The starting design was an antibody Fv directed at acetolactate synthase from a Planctomycetota bacterium, with residues numbered sequentially along each chain.

Target, possibly a single domain of the enzyme: MTMMHTITVVLDAQAATIQRLLGVVRRRGFELMRLDVSRTCSDGLFQARLRVRGSRRAETLIRQIANIVEVQQVALIQAASIRAA

Starting design: VH: QVQLVQSGGEVKKPGASVKVSCKASGYTSTHSYNSWVRQAPGQGLEWMGWIRPKNGRTNYEQKFQGRVTMTTDTSTGTAYMELRSLTSDDTAVYYCARDDNKNPLIYFLNALGVWGQGTTVTVSS VL: DIQLTQSPDSLAVSLGERATINCKSSQSLFDDFIQKNNLAWYQQKPGQPPKLLIYWASTRHSGVPDRFSGSGSGTDFTLTISSLQAEDVAVYYCQQENLQSSTFGGGTKVDIK

Here is the predicted structure of the unmutated complex.
Amino acid sequence: MTMMHTITVVLDAQAATIQRLLGVVRRRGFELMRLDVSRTCSDGLFQARLRVRGSRRAETLIRQIANIVEVQQVALIQAASIRAA
Amino acid sequence: QVQLVQSGGEVKKPGASVKVSCKASGYTSTHSYNSWVRQAPGQGLEWMGWIRPKNGRTNYEQKFQGRVTMTTDTSTGTAYMELRSLTSDDTAVYYCARDDNKNPLIYFLNALGVWGQGTTVTVSS
Amino acid sequence: DIQLTQSPDSLAVSLGERATINCKSSQSLFDDFIQKNNLAWYQQKPGQPPKLLIYWASTRHSGVPDRFSGSGSGTDFTLTISSLQAEDVAVYYCQQENLQSSTFGGGTKVDIK
């Protein structure tokens, strides 16, 4: 079953952290549909919201994102099924 | 089923330091945050800071900046809080606490579902 | 910094009656990141560590009796004990937290009568 997931991530605002996040998404077989990133003013963190599409288990993706050293928080906040056309 | 067991109470003189340990037994996650909270006699709860065992990142309440050091030993599942330059105002029960979140879709700073028994530190001249 | 103000400082409620405790924040506690109000409620009995009752403003922690409920959003939050029991005599604290800081309210002492 192909699913659309909305994932929020808080991670260190360093040059490679977004690349590392997107690498995990690609390596786990999810297609990136939307990425919004903002930098918080006072704490040196990025807040990222990802919309990804895939048929693999979200729990595995979330755990792999959480394993990134620079990731401070990650959560799946919405999941919706997508019927194949 | 996580339990937090803290080191025993201590009596200190002004100007000394204290280092309180907090050992987790049962399942422990390096993604959780270890928080330290103190309570002076007859007073409310005062947040001191947290440390994340995964990466050693710390965040201290402003009033403790420069006086507190929080560390972890992930091989033993033990967190430490050291408070330096003690005064009588530091007499309190010191608690460690962490979340007990089991949701595999969420890894973030959570409310404190597990608390240690507390360590009484008395600072007297 | 976020300030939390609890009211009342103390209250006495007859057994079986409703107890209501308020917590007001100086800033909204709605966290756009997780789409939840990041506020928790704790119970503390004498000589014991605090015990988590409610998190995310309204989610009851595991093992907490149904008589405890939380409500509110943004800046105004309420803990309700629908039918006070003798074992509910305690001090209750609200707490906000985020990656930058955490703050506890001043506490509300609940007694019988």

All structures and effects on binding described here were computational predictions, and none was measured.

Heavy-chain CDR-H3 lay along the target strand running from Q72 to I77, where heavy-chain L105 and Y107 made backbone hydrogen bonds and extended their side chains toward the neighbouring helix. CDR-H1 and CDR-H2 hydrogen-bonded to the end of that helix and the stretch after it, and heavy-chain R57 formed a salt bridge with target D12. The light chain met the sheet around target T8, V10 and Q73.

## Variant 1: light-chain F33M

Light-chain F33, in CDR-L1, lay against target T8, V9, V10, Q73 and V74 and hydrogen-bonded to T8 through its backbone. Methionine here was predicted to favor binding, and the variant became the running best. It kept the hydrogen bond and touched T8 and Q47, while light-chain Q35 reached target I77. A flexible side chain may have suited this partly polar surface better than a rigid ring.

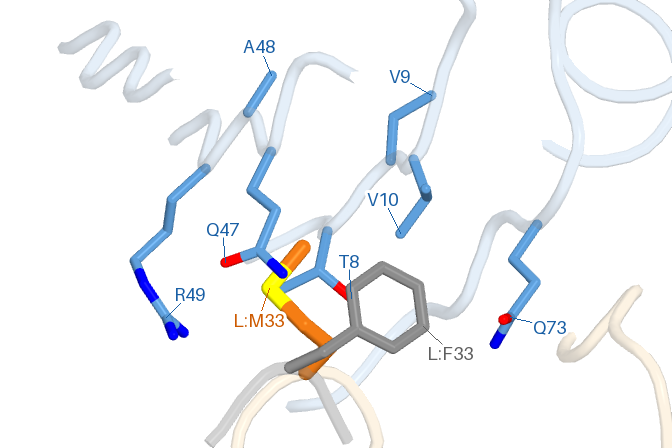
Light-chain F33M near target T8, V10, Q47 and Q73, with the old side chain gray, the new one orange and target residues blue. Throughout, dashed lines are the polar contacts of just the one model drawn; the discussion ignores those that don't recur across predictions.

## Variant 2: heavy-chain L105F, light-chain D32L

Heavy-chain L105 sat against target A58, E59 and L76, and light-chain D32 had a salt bridge to target R49 in the running best. The double variant probably bound better, by prediction, and was carried forward. F105 kept the leucine's partners, L32 had no stable contact, and light-chain I34 gained target Q73 and A75. The ring may have filled the space between helix and strand more fully, though neither edit was tested alone.

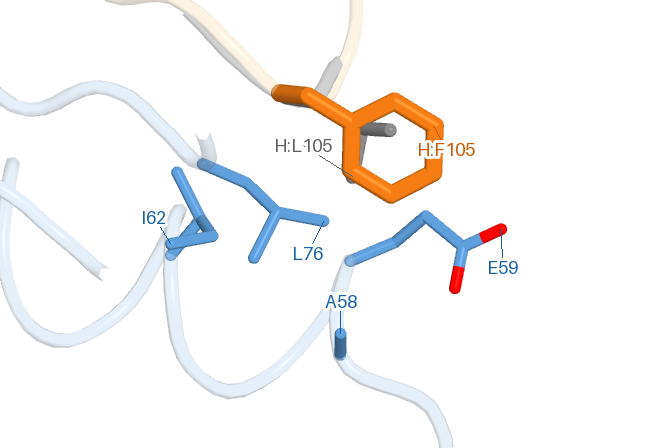
Heavy-chain L105F among target A58, E59, I62 and L76.

## Variant 3: heavy-chain T30I, light-chain M33N

Heavy-chain T30, in CDR-H1, had no lasting target contact, while light-chain M33 now touched target T8, V10 and Q47. The computed result was a gain over the running best, and both edits were kept. I30 also stayed clear of the target. N33 retained the backbone bond to T8 and added hydrogen bonds to Q47 and Q73. An amide meeting the target's amides was a plausible explanation, but its share could not be separated from that of I30.

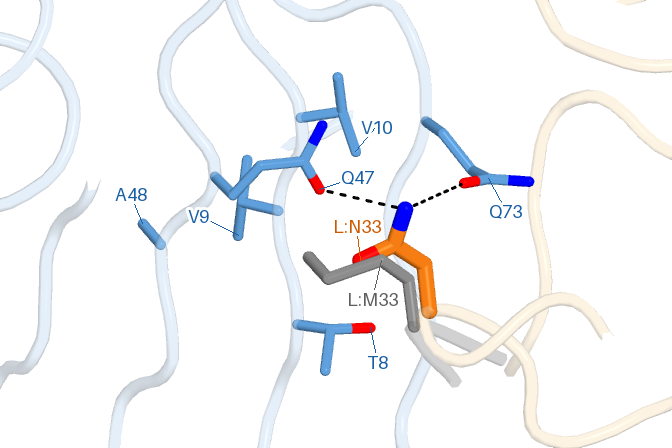
Light-chain M33N near target T8, V10, Q47 and Q73.

## Variant 4: light-chain L99Y

Light-chain L99, in CDR-L3, rested on target V10, Q72 and Q73. With tyrosine installed, the design was predicted to be an inferior binder and was set aside. Y99 kept V10 and Q73 but missed Q72, and light-chain I34 lost target A75. The long, flat ring probably fitted this spot less closely than leucine.

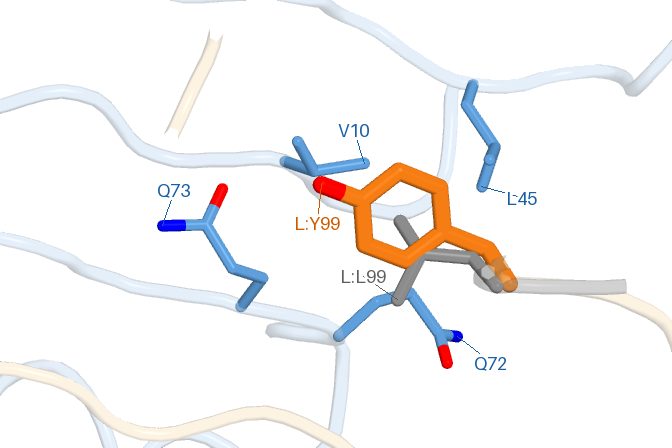
Light-chain L99Y beside target V10, Q72 and Q73.

## Variant 5: heavy-chain R52H, F105N

Heavy-chain R52, in CDR-H2, hydrogen-bonded to the backbone of target V71 and leaned on Q72, while heavy-chain F105 covered target A58, E59 and L76. The pair was predicted to disfavor binding and was dropped. H52 held V71 but not Q72, N105 held only L76, and heavy-chain K54 shifted its hydrogen bonds. Either shorter side chain could have been responsible by leaving surface uncovered.

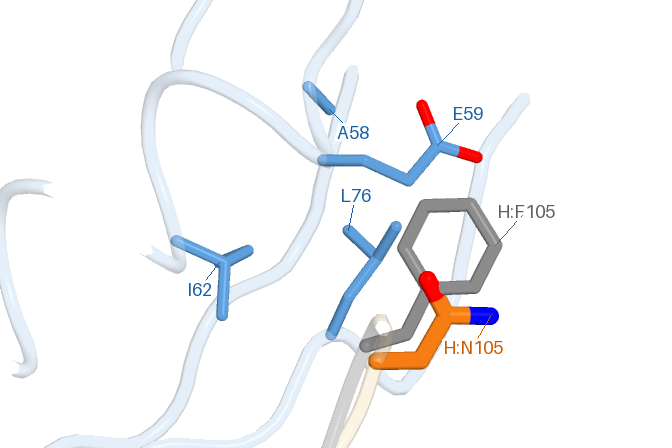
Heavy-chain F105N with target A58, E59, I62 and L76.

## Variant 6: light-chain L99E

Glutamate replaced the light-chain leucine that contacted target V10, Q72 and Q73. This variant probably bound far worse, as modelled, and was discarded. E99 only grazed V10 and Q73, and light-chain N33 also lost V10. A carboxylate is costly to remove from water, and it likely found little compensation beside a valine.

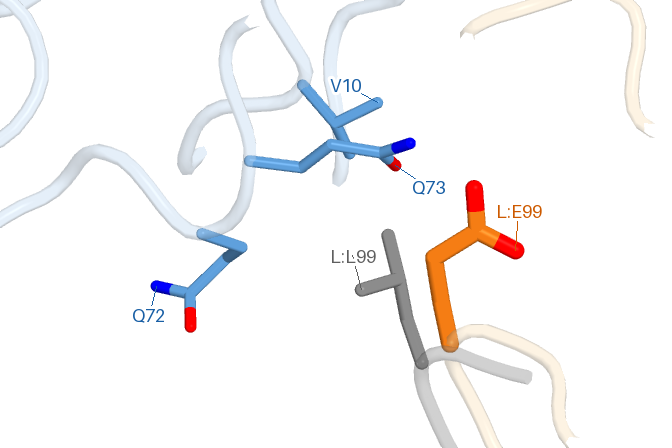
Light-chain L99E near target V10, Q72 and Q73.

## Variant 7: light-chain I34F

Light-chain I34, in CDR-L1, touched target Q73 and A75. The predicted result for phenylalanine was a loss relative to the running best, so isoleucine stayed. F34 kept both partners and added T8, but light-chain N33 lost its hydrogen bond to target Q47. The bulkier ring may have gained its contact by displacing that neighbour.

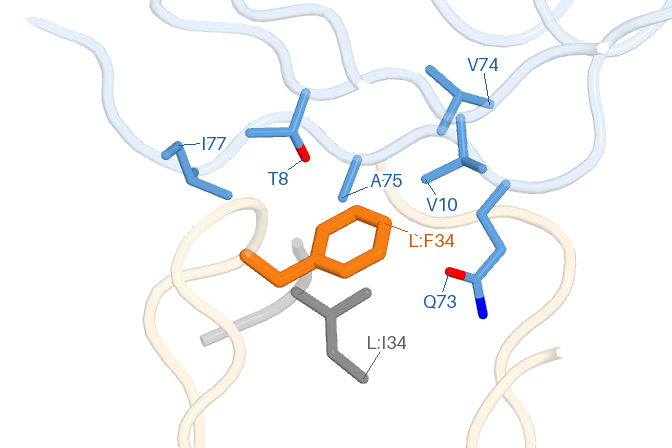
Light-chain I34F near target T8, Q73 and A75.

## Variant 8: light-chain Q35V

Light-chain Q35, further along CDR-L1, lay against target I77. With valine installed, the design was expected to be a roughly equivalent binder, and the running best stood. V35 touched the same isoleucine, suggesting that this contact did not depend on the glutamine's amide.

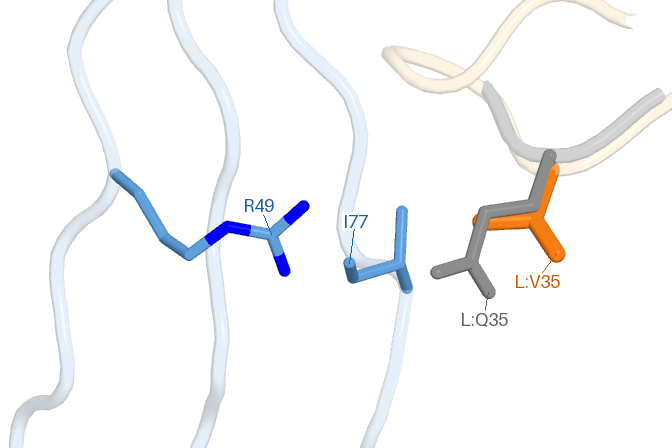
Light-chain Q35V beside target R49 and I77.

## Variant 9: heavy-chain Y33F

Heavy-chain Y33, in CDR-H1, only brushed target Q72 in the running best. Removing its hydroxyl had a neutral predicted influence on binding, and the edit was not adopted. F33 made no consistent contact. The tyrosine's hydrogen bond to Q72 came and went between variants, so it probably contributed little.

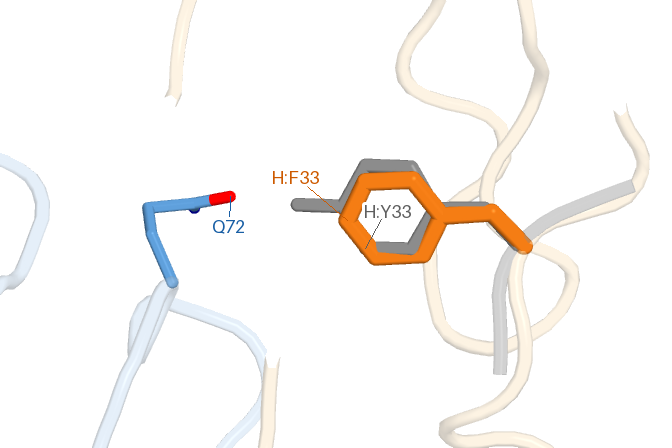
Heavy-chain Y33F near target Q72.

## Variant 10: heavy-chain P104S, Y107Q

In CDR-H3, heavy-chain P104 touched target E59, and heavy-chain Y107 nestled against target I62, R63, A66 and V74. The prediction was that this variant probably bound far worse, and it was rejected. S104 still touched E59. Q107 stayed bonded to V74 but left the helix, and heavy-chain F105 lost target A58. Losing the ring between helix and strand was a likely cause, although removing proline could also have loosened the loop.

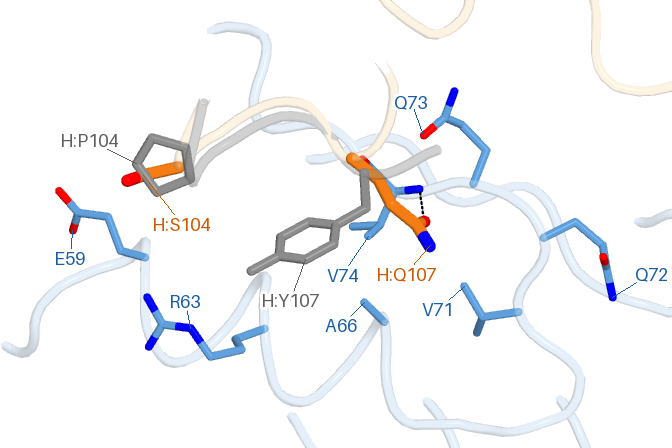
Heavy-chain Y107Q and P104S with target E59, R63, A66 and V74.

## Variant 11: heavy-chain R57L, Y107F

Heavy-chain R57, in CDR-H2, paired with target D12, and heavy-chain Y107 spanned target I62, R63, A66 and V74. The computed result was a large loss relative to the running best, and neither edit was kept. L57 gave up the salt bridge and merely skimmed Q72, whereas F107 preserved the tyrosine's contacts. That pointed toward the lost charge pair, without ruling out a role for the hydroxyl.

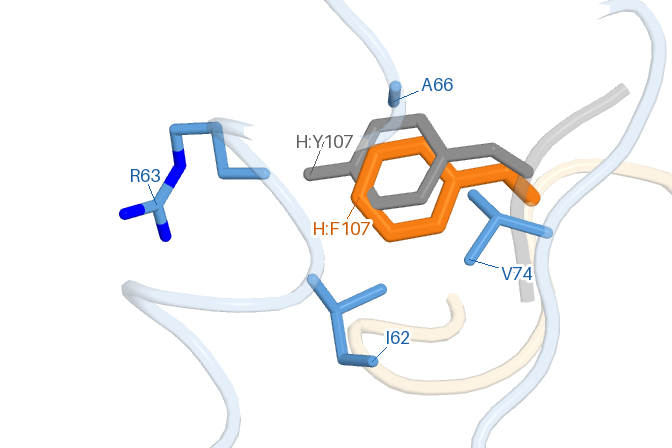
Heavy-chain Y107F against target I62, R63, A66 and V74.

## Variant 12: light-chain D31Y

Light-chain D31, in CDR-L1, made only glancing contact with target Q73. With tyrosine installed, the design was modelled as an about equivalent binder, leaving the running best unchanged. Y31 found no regular partner. Light-chain N33 lost target V10 and light-chain I34 lost target A75 at no evident cost, so those contacts may have been marginal.

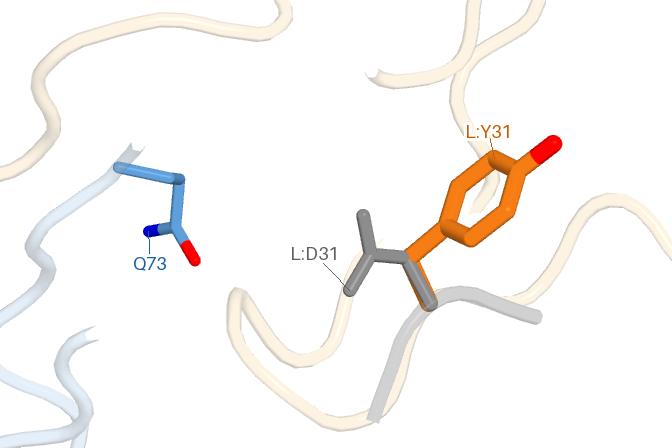
Light-chain D31Y near target Q73.

## Variant 13: heavy-chain R52L, light-chain L99T

Heavy-chain R52 engaged target Q72 and the backbone of V71, and light-chain L99 met target V10, Q72 and Q73. Together the edits were predicted to strongly disfavor binding and were abandoned. L52 still touched Q72, but its side chain could not donate a hydrogen bond. T99 fell short of Q72, and light-chain N33 and I34 shed contacts too. Both chains probably lost grip around the same stretch of the target.

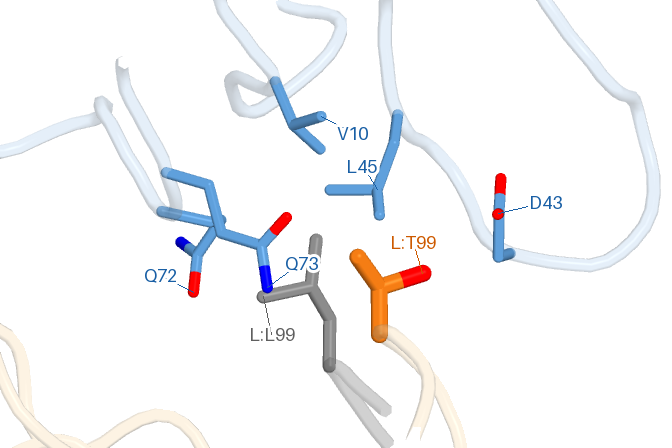
Light-chain L99T near target V10, Q72 and Q73.

## Variant 14: heavy-chain F105M

Heavy-chain F105 lay on target A58, E59 and L76, with a backbone hydrogen bond to L76. The methionine variant probably bound worse, according to the prediction, so phenylalanine remained. M105 had all the same partners, and the contacts therefore did not explain the result. A broad, rigid ring may simply have filled the site better.

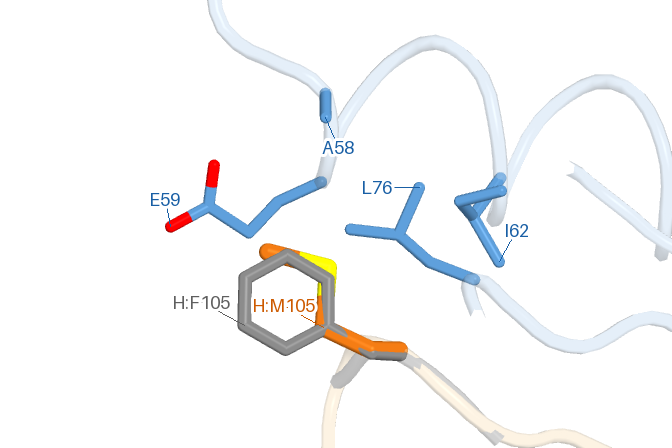
Heavy-chain F105M among target A58, E59, I62 and L76.

## Variant 15: heavy-chain F105W, I106V

Heavy-chain F105 bridged target A58, E59 and L76, and its neighbour I106 touched target A75. The modelled result was a loss relative to the running best, and the pair was not retained. V106 kept A75, but W105 held only L76 and no longer met the helix. Tryptophan may have been too large for the site, though the smaller valine could have contributed.

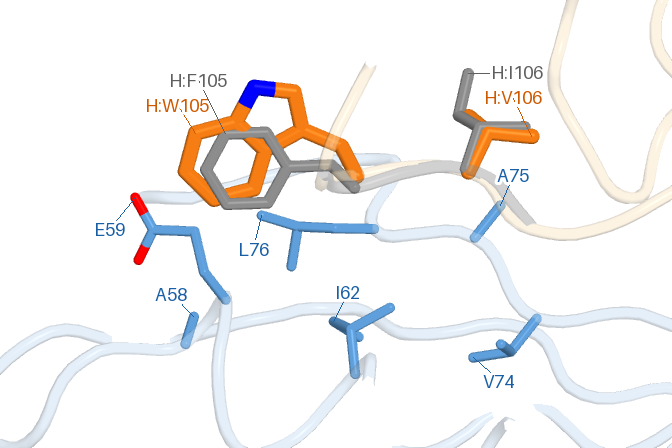
Heavy-chain F105W and I106V with target A58, E59, A75 and L76.

## Variant 16: heavy-chain F105I, light-chain L99V

Heavy-chain F105 contacted target A58, E59 and L76, and light-chain L99 contacted target V10, Q72 and Q73. With both edits installed, the design was predicted to be a far inferior binder and was passed over. I105 lost A58, and V99 retained only Q73. Both replacements were hydrophobic but smaller and branched near the backbone, which suggested that reach and shape mattered at one or both sites.

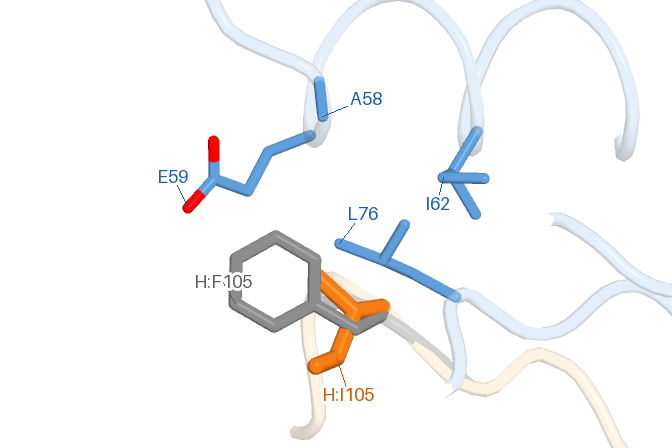
Heavy-chain F105I near target A58, E59, I62 and L76.

## Variant 17: heavy-chain F108G

Heavy-chain F108, in CDR-H3, pressed against target Q72 and Q73. Glycine here was predicted to favor binding, and the variant became the running best. G108 hardly met either glutamine, but heavy-chain Y33 hydrogen-bonded to the Q72 backbone and heavy-chain R57 settled against Q72. Those contacts had also appeared in unimproved variants, so they were an incomplete explanation. Removing the ring may have relieved crowding or freed the loop's backbone.

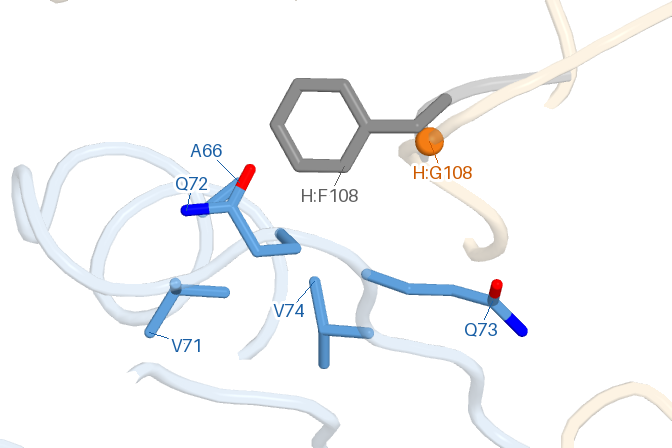
Heavy-chain F108G near target V71, Q72 and Q73.

## The final design and what the target wants

Variant 17 was the overall best, carrying heavy-chain T30I, L105F and F108G and light-chain D32L and F33N. It was predicted to bind far better than the start, with a confidently modelled interface.

Final design: VH: QVQLVQSGGEVKKPGASVKVSCKASGYTSIHSYNSWVRQAPGQGLEWMGWIRPKNGRTNYEQKFQGRVTMTTDTSTGTAYMELRSLTSDDTAVYYCARDDNKNPFIYGLNALGVWGQGTTVTVSS VL: DIQLTQSPDSLAVSLGERATINCKSSQSLFDLNIQKNNLAWYQQKPGQPPKLLIYWASTRHSGVPDRFSGSGSGTDFTLTISSLQAEDVAVYYCQQENLQSSTFGGGTKVDIK

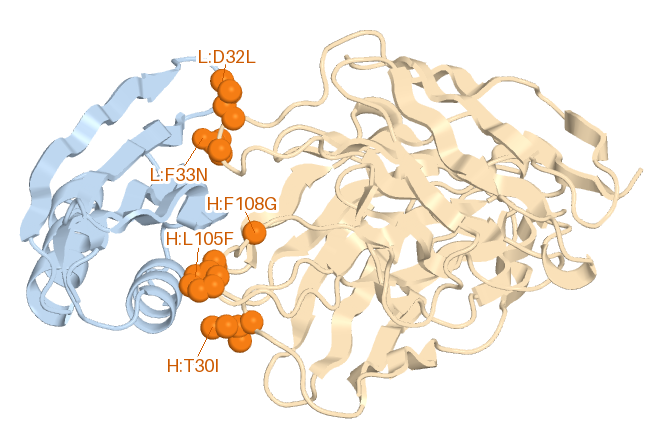
The final complex, with the target pale blue, the binder pale orange and side chains that differ from the start as orange spheres.

The predictions favored a CDR-H3 bonded backbone to backbone with target V74 and L76, with aromatic side chains reaching the helix. Phenylalanine suited heavy-chain 105, beside target A58, E59 and L76. Tyrosine at heavy-chain 107 covered target I62, R63, A66 and V74, and glycine was preferred to phenylalanine at heavy-chain 108. The predictions also favored keeping heavy-chain R52 at target V71 and Q72 and heavy-chain R57 at target D12, although the evidence for these arginines and for Y107 came only from paired edits.

On the light chain, the predictions favored leucine at 99, against target V10 and Q72, and isoleucine over phenylalanine at 34. Asparagine at 33, hydrogen-bonded to target Q47, belonged to an improved pair. Light-chain 31 and 35 and heavy-chain 33 each tolerated the replacement tried.

The changes to avoid, by these predictions, were a negative charge or a ring at light-chain 99, methionine at heavy-chain 105, and combinations that shortened the reach of those positions, pulled CDR-H3 side chains off the helix or removed the CDR-H2 arginines.